The target is DNA mimic protein DMP19 C-terminal domain-containing protein.

Target sequence: MNVDLAAQRAMDHLAKVGFDHLSESERILAAVWQFAAGVSNNGFAGYYTSRWADLAFYVPAALQQIGAAGLAEIDRQANALFGPDGPSPECKVRASQLQQLGGAVQRKLAALDDRYFDIKEDVDELLGTWFRRLSAAGSR

Starting minibinder sequence: MSKREKEYKKLLKYLFVSERYFGPVAPRLEKKFKKFMKENYGLEIDFEEELDEYLKEFEKIMRE

The two are predicted to dock like this:
Amino acid sequence: MNVDLAAQRAMDHLAKVGFDHLSESERILAAVWQFAAGVSNNGFAGYYTSRWADLAFYVPAALQQIGAAGLAEIDRQANALFGPDGPSPECKVRASQLQQLGGAVQRKLAALDDRYFDIKEDVDELLGTWFRRLSAAGSR
Amino acid sequence: MSKREKEYKKLLKYLFVSERYFGPVAPRLEKKFKKFMKENYGLEIDFEEELDEYLKEFEKIMRE
């Protein structure tokens, strides 16, 4: 199965049952795919103001799991800008958090965007390789 | 598959995701795609006019 199709199915299932009822593999698929799409399309600031950042709290762990350690560090630093509790899983609350943090944080997010776009880690290839290993192990 | 073809397919994926899940394609992504097409294929594309064709191309790729 194509990893992008699997990610779309995981996001559809997330919408139906919520994060707590997803398998670990579904959580990783949804979180990583939403992160990559969100930041690539809109930068970190746009990502955090969209519903796709509802899983932002989980993304560093998910990136680490697929071997994207550099991206995981970048995202940890972005999440840390929200303070010790991190970005809220609730989109309205998270957008308000970001608005209240002001221009200094917006500049820090822009610098993290540059690091994201410059990093040599290929999140799409890493997710695909991780998914193929998972699928091969399951289908013995 | 070449590095160029892999990057092209990745960019088609992001166009598709943006249109399906976020609404209009973000200016940052549009700019990145135009630059890629010019630098790698020598094409000055009309993004607004050609977008639907790119989205359909990705749908075909997913089915493969």
């Amino acid at each position: 199965m194509n990893v992008d199709l699997a990610a779309q199915r995981a996001m559809d299932h997330l919408a139906k049952v919520g994060f707590d009822h997803l398998s670990e593999s579904e959580r990783i698929l949804a979180a990583v795919w939403q992160f990559a799409a969100g930041v690539s399309n809109n930068g970190f600031a746009g990502y955090y103001t969209s519903r796709w950042a509802d899983l932002a709290f989980y993304v560093p762990a998910a990136l680490q799991q697929i071997g994207a350690a550099g991206l995981a560090e970048i995202d940890r630093q972005a999440n840390a800008l929200f303070g010790p509790d991190g970005p809220s899983p609730e989109c309205k609350v998270r957008a308000s958090q970001l608005q209240q943090l002001g221009g200094a944080v917006q500049r820090k997010l822009a610098a993290l965007d540059d690091r994201y776009f410059d990093i040599k880690e290929d999140v799409d290839e890493l997710l695909g390789t991780w998914f193929r290993r998972l699928s091969a192990a399951g289908s013995r | 598959m070449s590095k160029r073809e892999k990057e092209y397919k990745k960019l088609l994926k992001y166009l598709f995701v943006s249109e399906r899940y976020f609404g209009p394609v973000a200016p940052r992504l549009e700019k990145k795609f135009k630059k890629f097409m010019k630098e790698n294929y020598g094409l000055e594309i009309d993004f607004e006019e050609e977008l639907d064709e790119y989205l359909k191309e990705f749908e075909k790729i997913m089915r493969e």

All structures and binding outcomes described here are computed predictions, and none has been measured experimentally.

The first variant, K10D+Y14F+R20M, removes two positive charges and a hydroxyl from the binder's first helix and adds an acid. The original residues have no assignable partners, since the starting design, which is the initial baseline, cannot be placed reliably on the target. The edits are predicted to leave a poorer binder and are dropped. The variant's placement is also uncertain, so contacts offer no explanation.

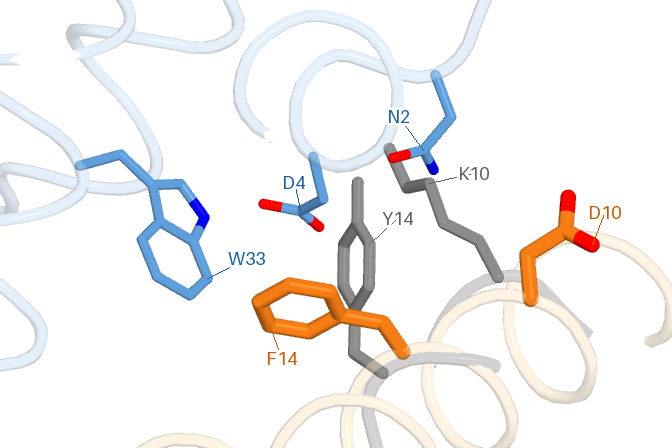
Y14F and K10D near target Asn2, Asp4 and Trp33, with the old binder laid onto the new pose; old side chains are gray, new ones orange and target residues blue. These views use one predicted model apiece and draw its polar contacts as dashes; the description keeps to bonds found in a majority of the models.

L29N exchanges a hydrophobic second-helix residue, its partners likewise unknown, for a polar amide. With it in place, modelled engagement of the target is worse than the baseline's, and Leu29 stays. No dependable pose emerges, though asparagine's low helix propensity may contribute.

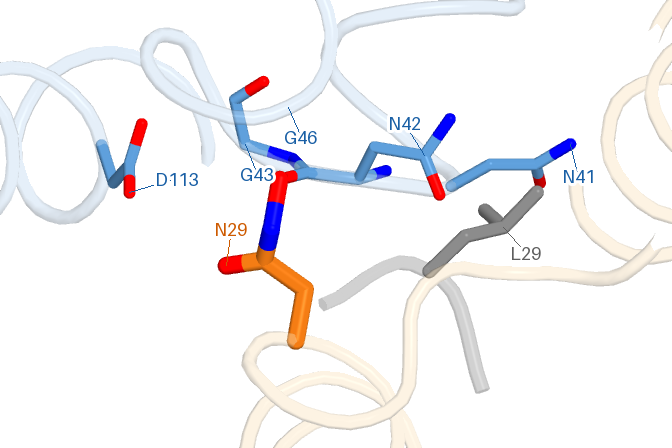
L29N near target Asn41, Asn42 and Asp113, with the old binder superposed on the new pose.

K13D+R28K reverses a charge in the first helix and swaps one base for another in the second, again at positions without defined contacts. The computed complex appears less stable than the baseline, and neither edit is kept. The binding geometry remains too uncertain to show why.

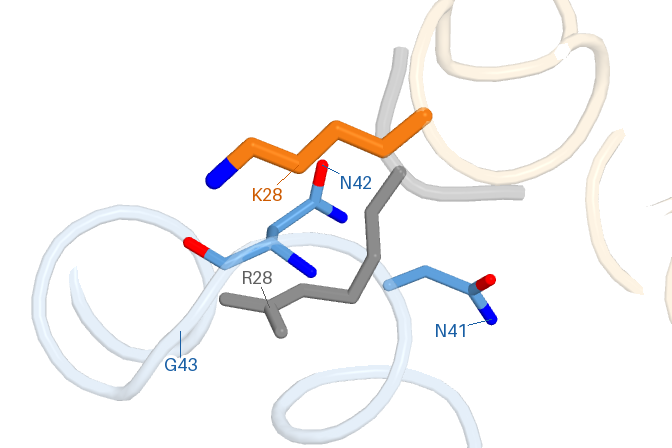
R28K near target Asn41, Asn42 and Gly43, with the old binder superposed on the new pose.

Y14A removes a first-helix aromatic ring that has no established partner. Predicted binding is about on par with that of the baseline, which is retained. With neither design reliably docked, this says little about the ring's role.

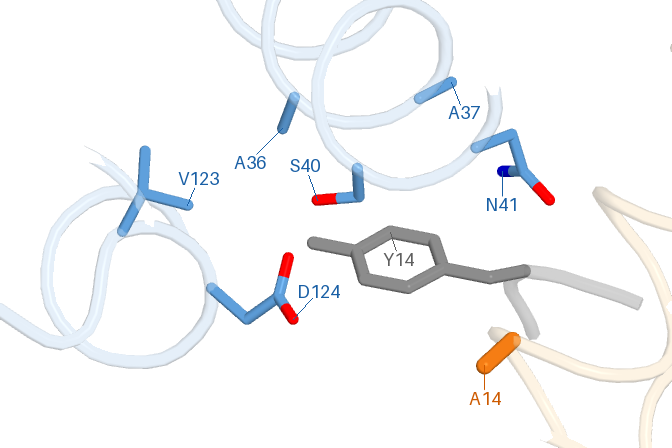
Y14A beside target Ala36, Ala37, Ser40 and Asp124.

K13R+V17I+E64S enlarges two first-helix side chains and removes the acidic one at the C-terminus; none of the three has known contacts. The variant is expected to surpass the baseline in binding and replaces it. A defined pose appears, in which binder Arg13 forms salt bridges with target Asp4 and Asp124 and lies against Trp33, while binder Ile17 rests on target Trp33 and Ala37. Ser64 of the binder makes no lasting contact. Charge pairing beside a better-filled hydrophobic patch plausibly anchors the helix, although no edit is tested alone.

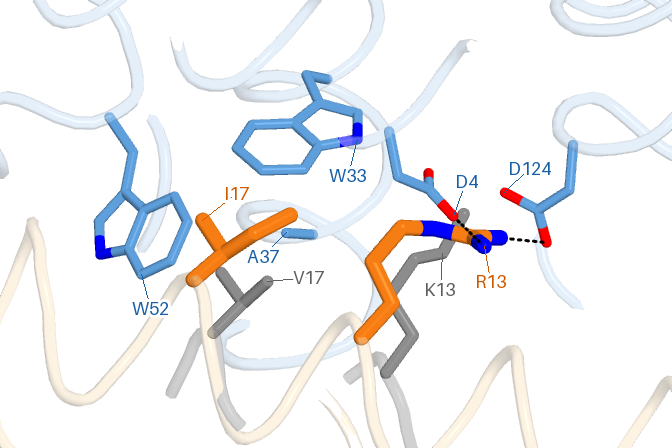
K13R and V17I among target Asp4, Trp33, Ala37, Trp52 and Asp124.

R20Y+V25L+M62Y alters Arg20, which pairs with target Asp12; the loop residue Val25, which grazes target Asn41; and third-helix Met62, which lies against target Asp4 and Gln8. Against the baseline, the prediction is a far poorer binder, and the edits are discarded. The defined pose is lost, perhaps through removal of the salt bridge or crowding by larger side chains.

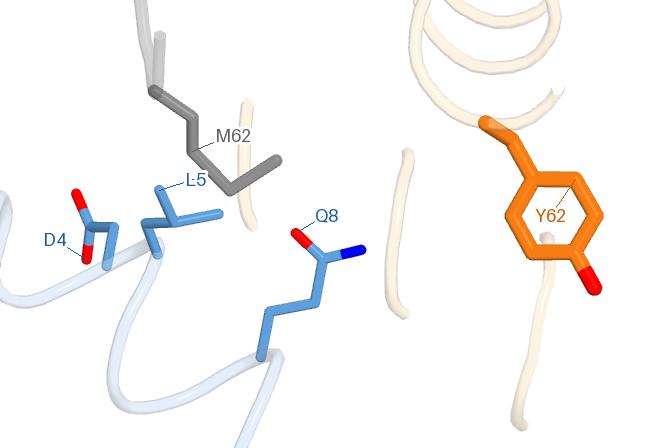
M62Y near target Asp4, Leu5 and Gln8, with the variant laid onto the earlier design's pose.

R20K+R28M replaces two binder arginines, the first paired with target Asp12 and the second leaning on target Phe117. With these edits, the target is predicted to be engaged far worse, so both arginines remain. The variant has no trustworthy placement. Lysine may lack arginine's reach and hydrogen-bonding geometry, or methionine may suit position 28 poorly; the two effects cannot be separated.

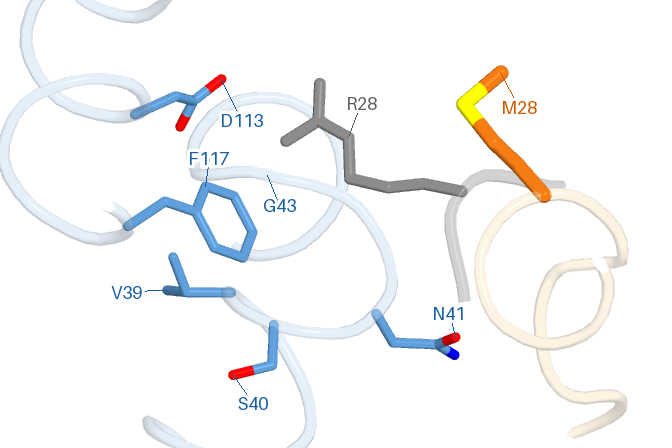
R28M near target Ser40, Asn41, Asp113 and Phe117.

Y14A is next applied to the docked baseline, where binder Tyr14 covers target Ala36, Ala37 and Ser40 and hydrogen-bonds to Asp124. The modelled complex appears less stable, and the edit is set aside. Ala14 has no persistent contact, and the binder shifts. Its Lys10 gains a salt bridge to target Asp122 and its Tyr21 reaches target Gln8 and Trp52, but its Lys9 loses target Asp4, and its Arg13 and Phe16 leave target Trp33. The ring seems to hold the helix in register in this setting.

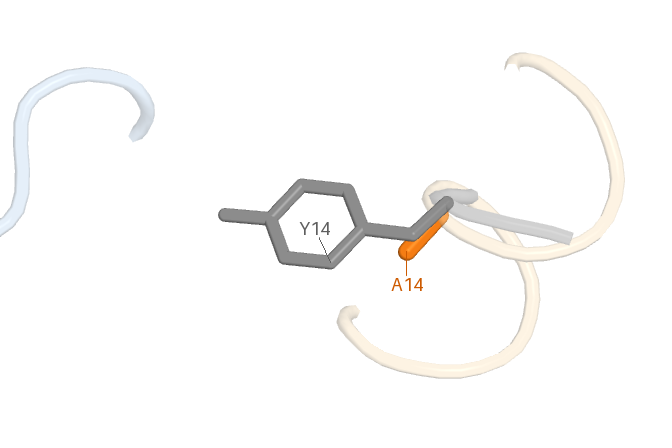
Y14A with the old binder laid onto the new pose and no target residue near enough to draw.

Y21F+M62L edits first-helix Tyr21, which touches target Met11 and hydrogen-bonds to Asp12, together with binder Met62, the neighbour of target Asp4 and Gln8. Computed binding is worse than that of the baseline, which stands. Phe21 keeps only target Met11 and Leu62 only target Asp4, while binder Lys9 and Phe16 lose target Asp4 and Trp33, respectively. Both the hydroxyl and methionine's length may therefore matter.

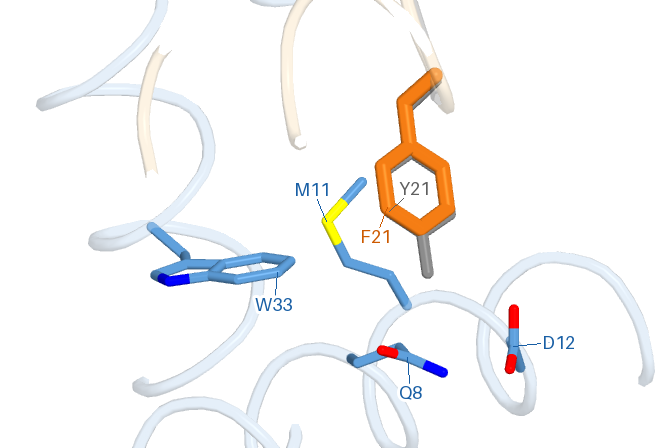
Y21F beside target Gln8, Met11, Asp12 and Trp33.

Y14L+F22V makes two first-helix aromatics aliphatic. Tyr14 contacts target Ala36, Ala37, Ser40 and Asp124, and the binder's Phe22 nestles among target Met11, Gln34, Arg51 and Trp52. The variant is expected to fall far short of the baseline in binding and is not kept. It no longer docks convincingly, possibly because the smaller side chains cannot cover the same surface.

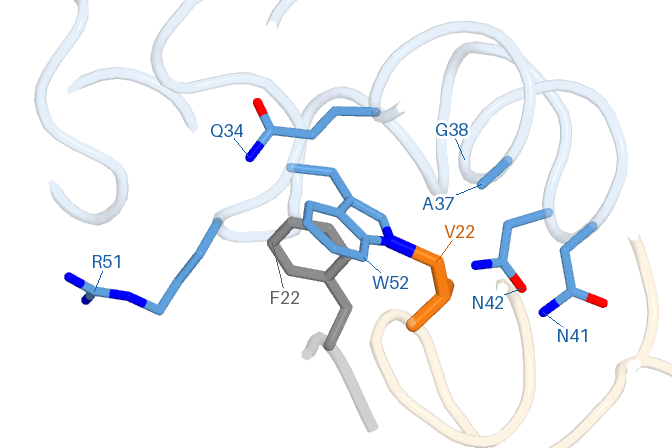
F22V near target Gln34, Ala37, Arg51 and Trp52.

E44D shortens an acidic loop residue that has no regular contact with the target. The edit is predicted to yield a far better binder, which becomes the baseline. Asp44 also stays clear of the target. Elsewhere, binder Phe16 and Tyr21 gain contacts with target Gln8, binder Met62 reaches target Leu5, and binder Ser18 loses a hydrogen bond to target Asn41. An indirect effect through loop conformation is conceivable, but the contacts do not readily explain so large a gain.

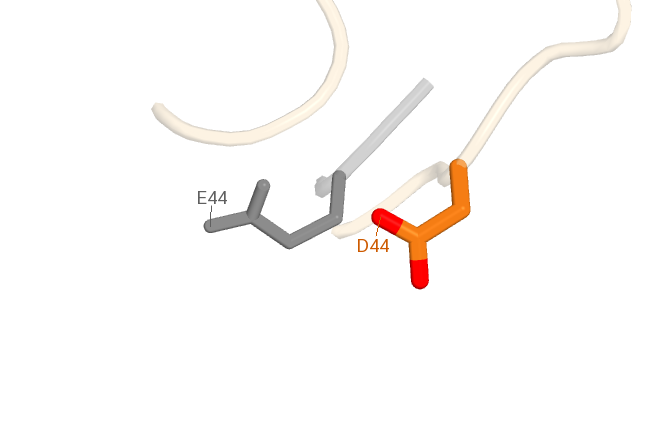
E44D, with no target residue close enough to be drawn.

I17V+R28D trims Ile17, seated against target Trp33, Ala37 and Trp52, and reverses the charge of binder Arg28, which only brushes target Ser40 to Gly43 and Phe117. Modelled engagement is far worse than the baseline's, and both edits are rejected. No reliable pose survives. Valine may underfill the hydrophobic patch, and an added acid may be unwelcome near this acidic target.

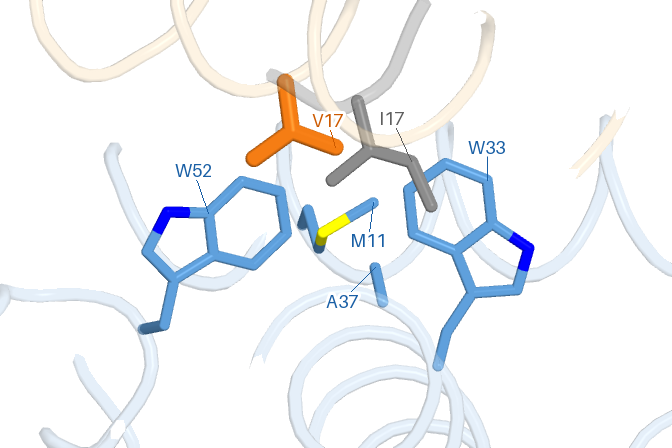
I17V among target Met11, Trp33, Ala37 and Trp52.

K10S+E53K replaces Lys10, which lies along target Asp124, and reverses the charge of the binder's Glu53, a third-helix residue with no stable target partner. Carrying both, the computed complex appears more stable, and the variant becomes the baseline. Ser10 hydrogen-bonds to target Asn41, while binder Lys53 remains uninvolved. Binder Lys6 gains a salt bridge to target Asp122, and binder Tyr14 moves from target Ala36 and Ser40 to Asn42. The small polar serine may let the helix reseat, though a contribution from Lys53 cannot be excluded.

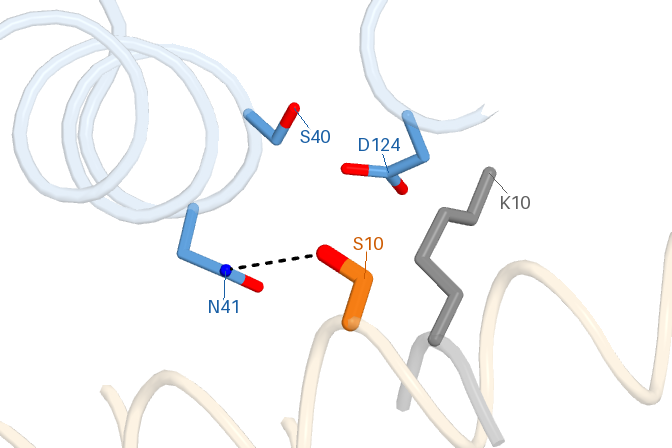
K10S beside target Ser40, Asn41 and Asp124.

Y21F+M62L returns on this baseline. Tyr21 now touches target Met11 and hydrogen-bonds to Gln8, Asp12 and, through its own backbone, Arg51; the binder's Met62 spans target Asp4, Leu5, Gln8 and Trp33. Predicted binding after the edits is far worse than the baseline's, and they are dropped. The binder cannot be placed with confidence. The penalty may exceed the earlier one because more of the interface now rests on these two residues.

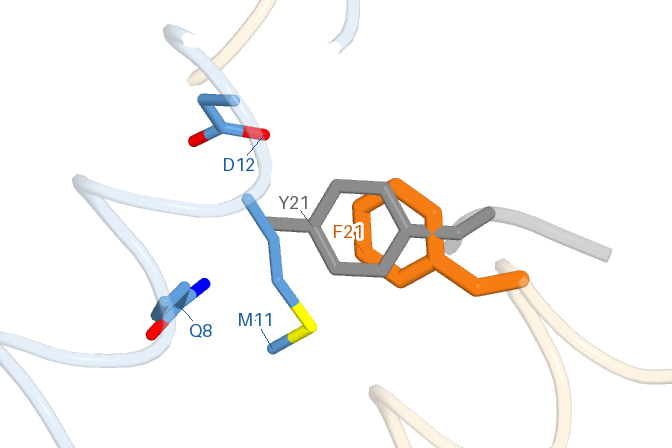
Y21F beside target Gln8, Met11 and Asp12.

Y14A+E19K removes the Tyr14 ring, now against target Ala37, Asn41, Asn42 and Trp52, and reverses the charge of binder Glu19, a first-helix residue without a consistent target contact. The variant is expected to surpass the baseline in binding, and both edits are carried forward. Ala14 still touches target Asn41 and Trp52, whereas binder Lys19 finds no partner. Binder Ser10 adds a backbone hydrogen bond to target Asn41, and binder Arg13 reaches target Ala37 and the Trp33 backbone, although the binder's Phe16 and Arg28 lose contacts. Alanine may allow the reseated helix a closer approach, which would explain the contrast with its earlier results, but the added positive charge could also be responsible.

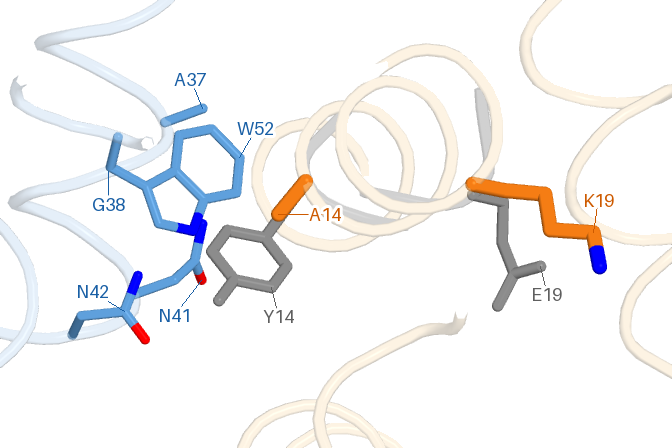
Y14A and E19K with target Ala37, Asn41, Asn42 and Trp52.

R20E+Y21H alters Arg20, salt-bridged to target Asp12, and binder Tyr21, which contacts target Gln8, Met11, Asp12 and Arg51. Against the baseline, the pair is predicted to leave a far poorer binder and is not adopted. Glu20 makes no sustained contact, and His21 retains only target Gln8 and Met11. Binder Ser10, Arg13 and Ile61 also lose hydrogen bonds. The likely cause is that neither edited position holds target Asp12 any longer, and the glutamate may repel it.

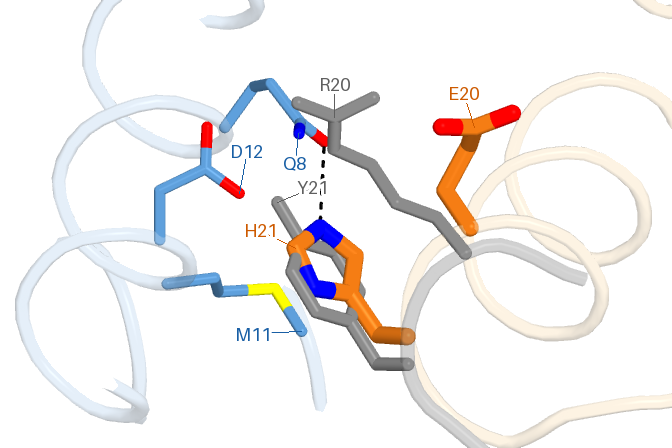
R20E and Y21H beside target Gln8, Met11 and Asp12.

The best design overall carries K10S+K13R+Y14A+V17I+E19K+E44D+E53K+E64S. It has a confidently modelled interface and is predicted to bind far better than the starting design.

Final sequence: MSKREKEYKSLLRALFISKRYFGPVAPRLEKKFKKFMKENYGLDIDFEEELDKYLKEFEKIMRS

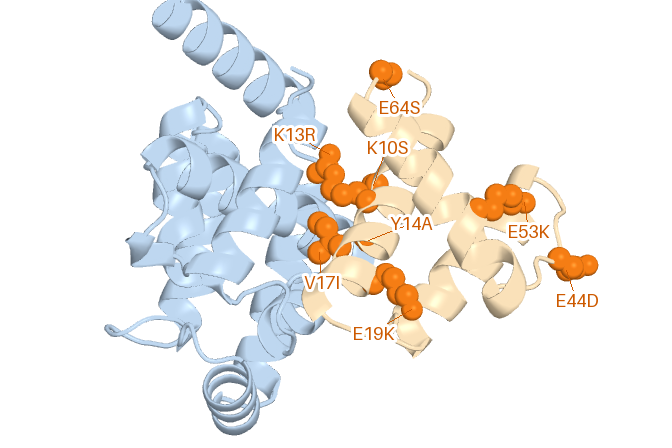
The whole final complex, with the target pale blue, the binder pale orange and side chains that differ from the start as orange spheres.

The predictions favor a binder whose first helix meets the target's aspartates with basic side chains: Lys6 for Asp122, Lys9 for Asp4, Arg13 for Asp4 and Asp124, and Arg20 for Asp12. Alongside these, they favor substantial hydrophobic residues, with Ile17 against target Met11, Trp33 and Trp52, and binder Phe22 against target Arg51 and Trp52. Binder position 21 suits tyrosine, which combines a ring for target Met11 with hydrogen bonds to Gln8 and Asp12. In the final pose, the binder's small Ser10 and Ala14 fit beside target Asn41, although the preference at position 14 depends on context. The other helices lend support, through Lys32 at target Ser40 and Asn41, and through binder Phe58 and the long, flexible Met62 around target Trp33. Aspartate is favored at binder position 44 despite making no steady contact.

The predictions disfavor variants that replace the binder's Arg20 or Tyr21, shrink its Ile17 or Phe22, or exchange its Arg28 or Met62. Each of these changes is tested only in combination, so the cautions are firmer for the combinations than for any single position.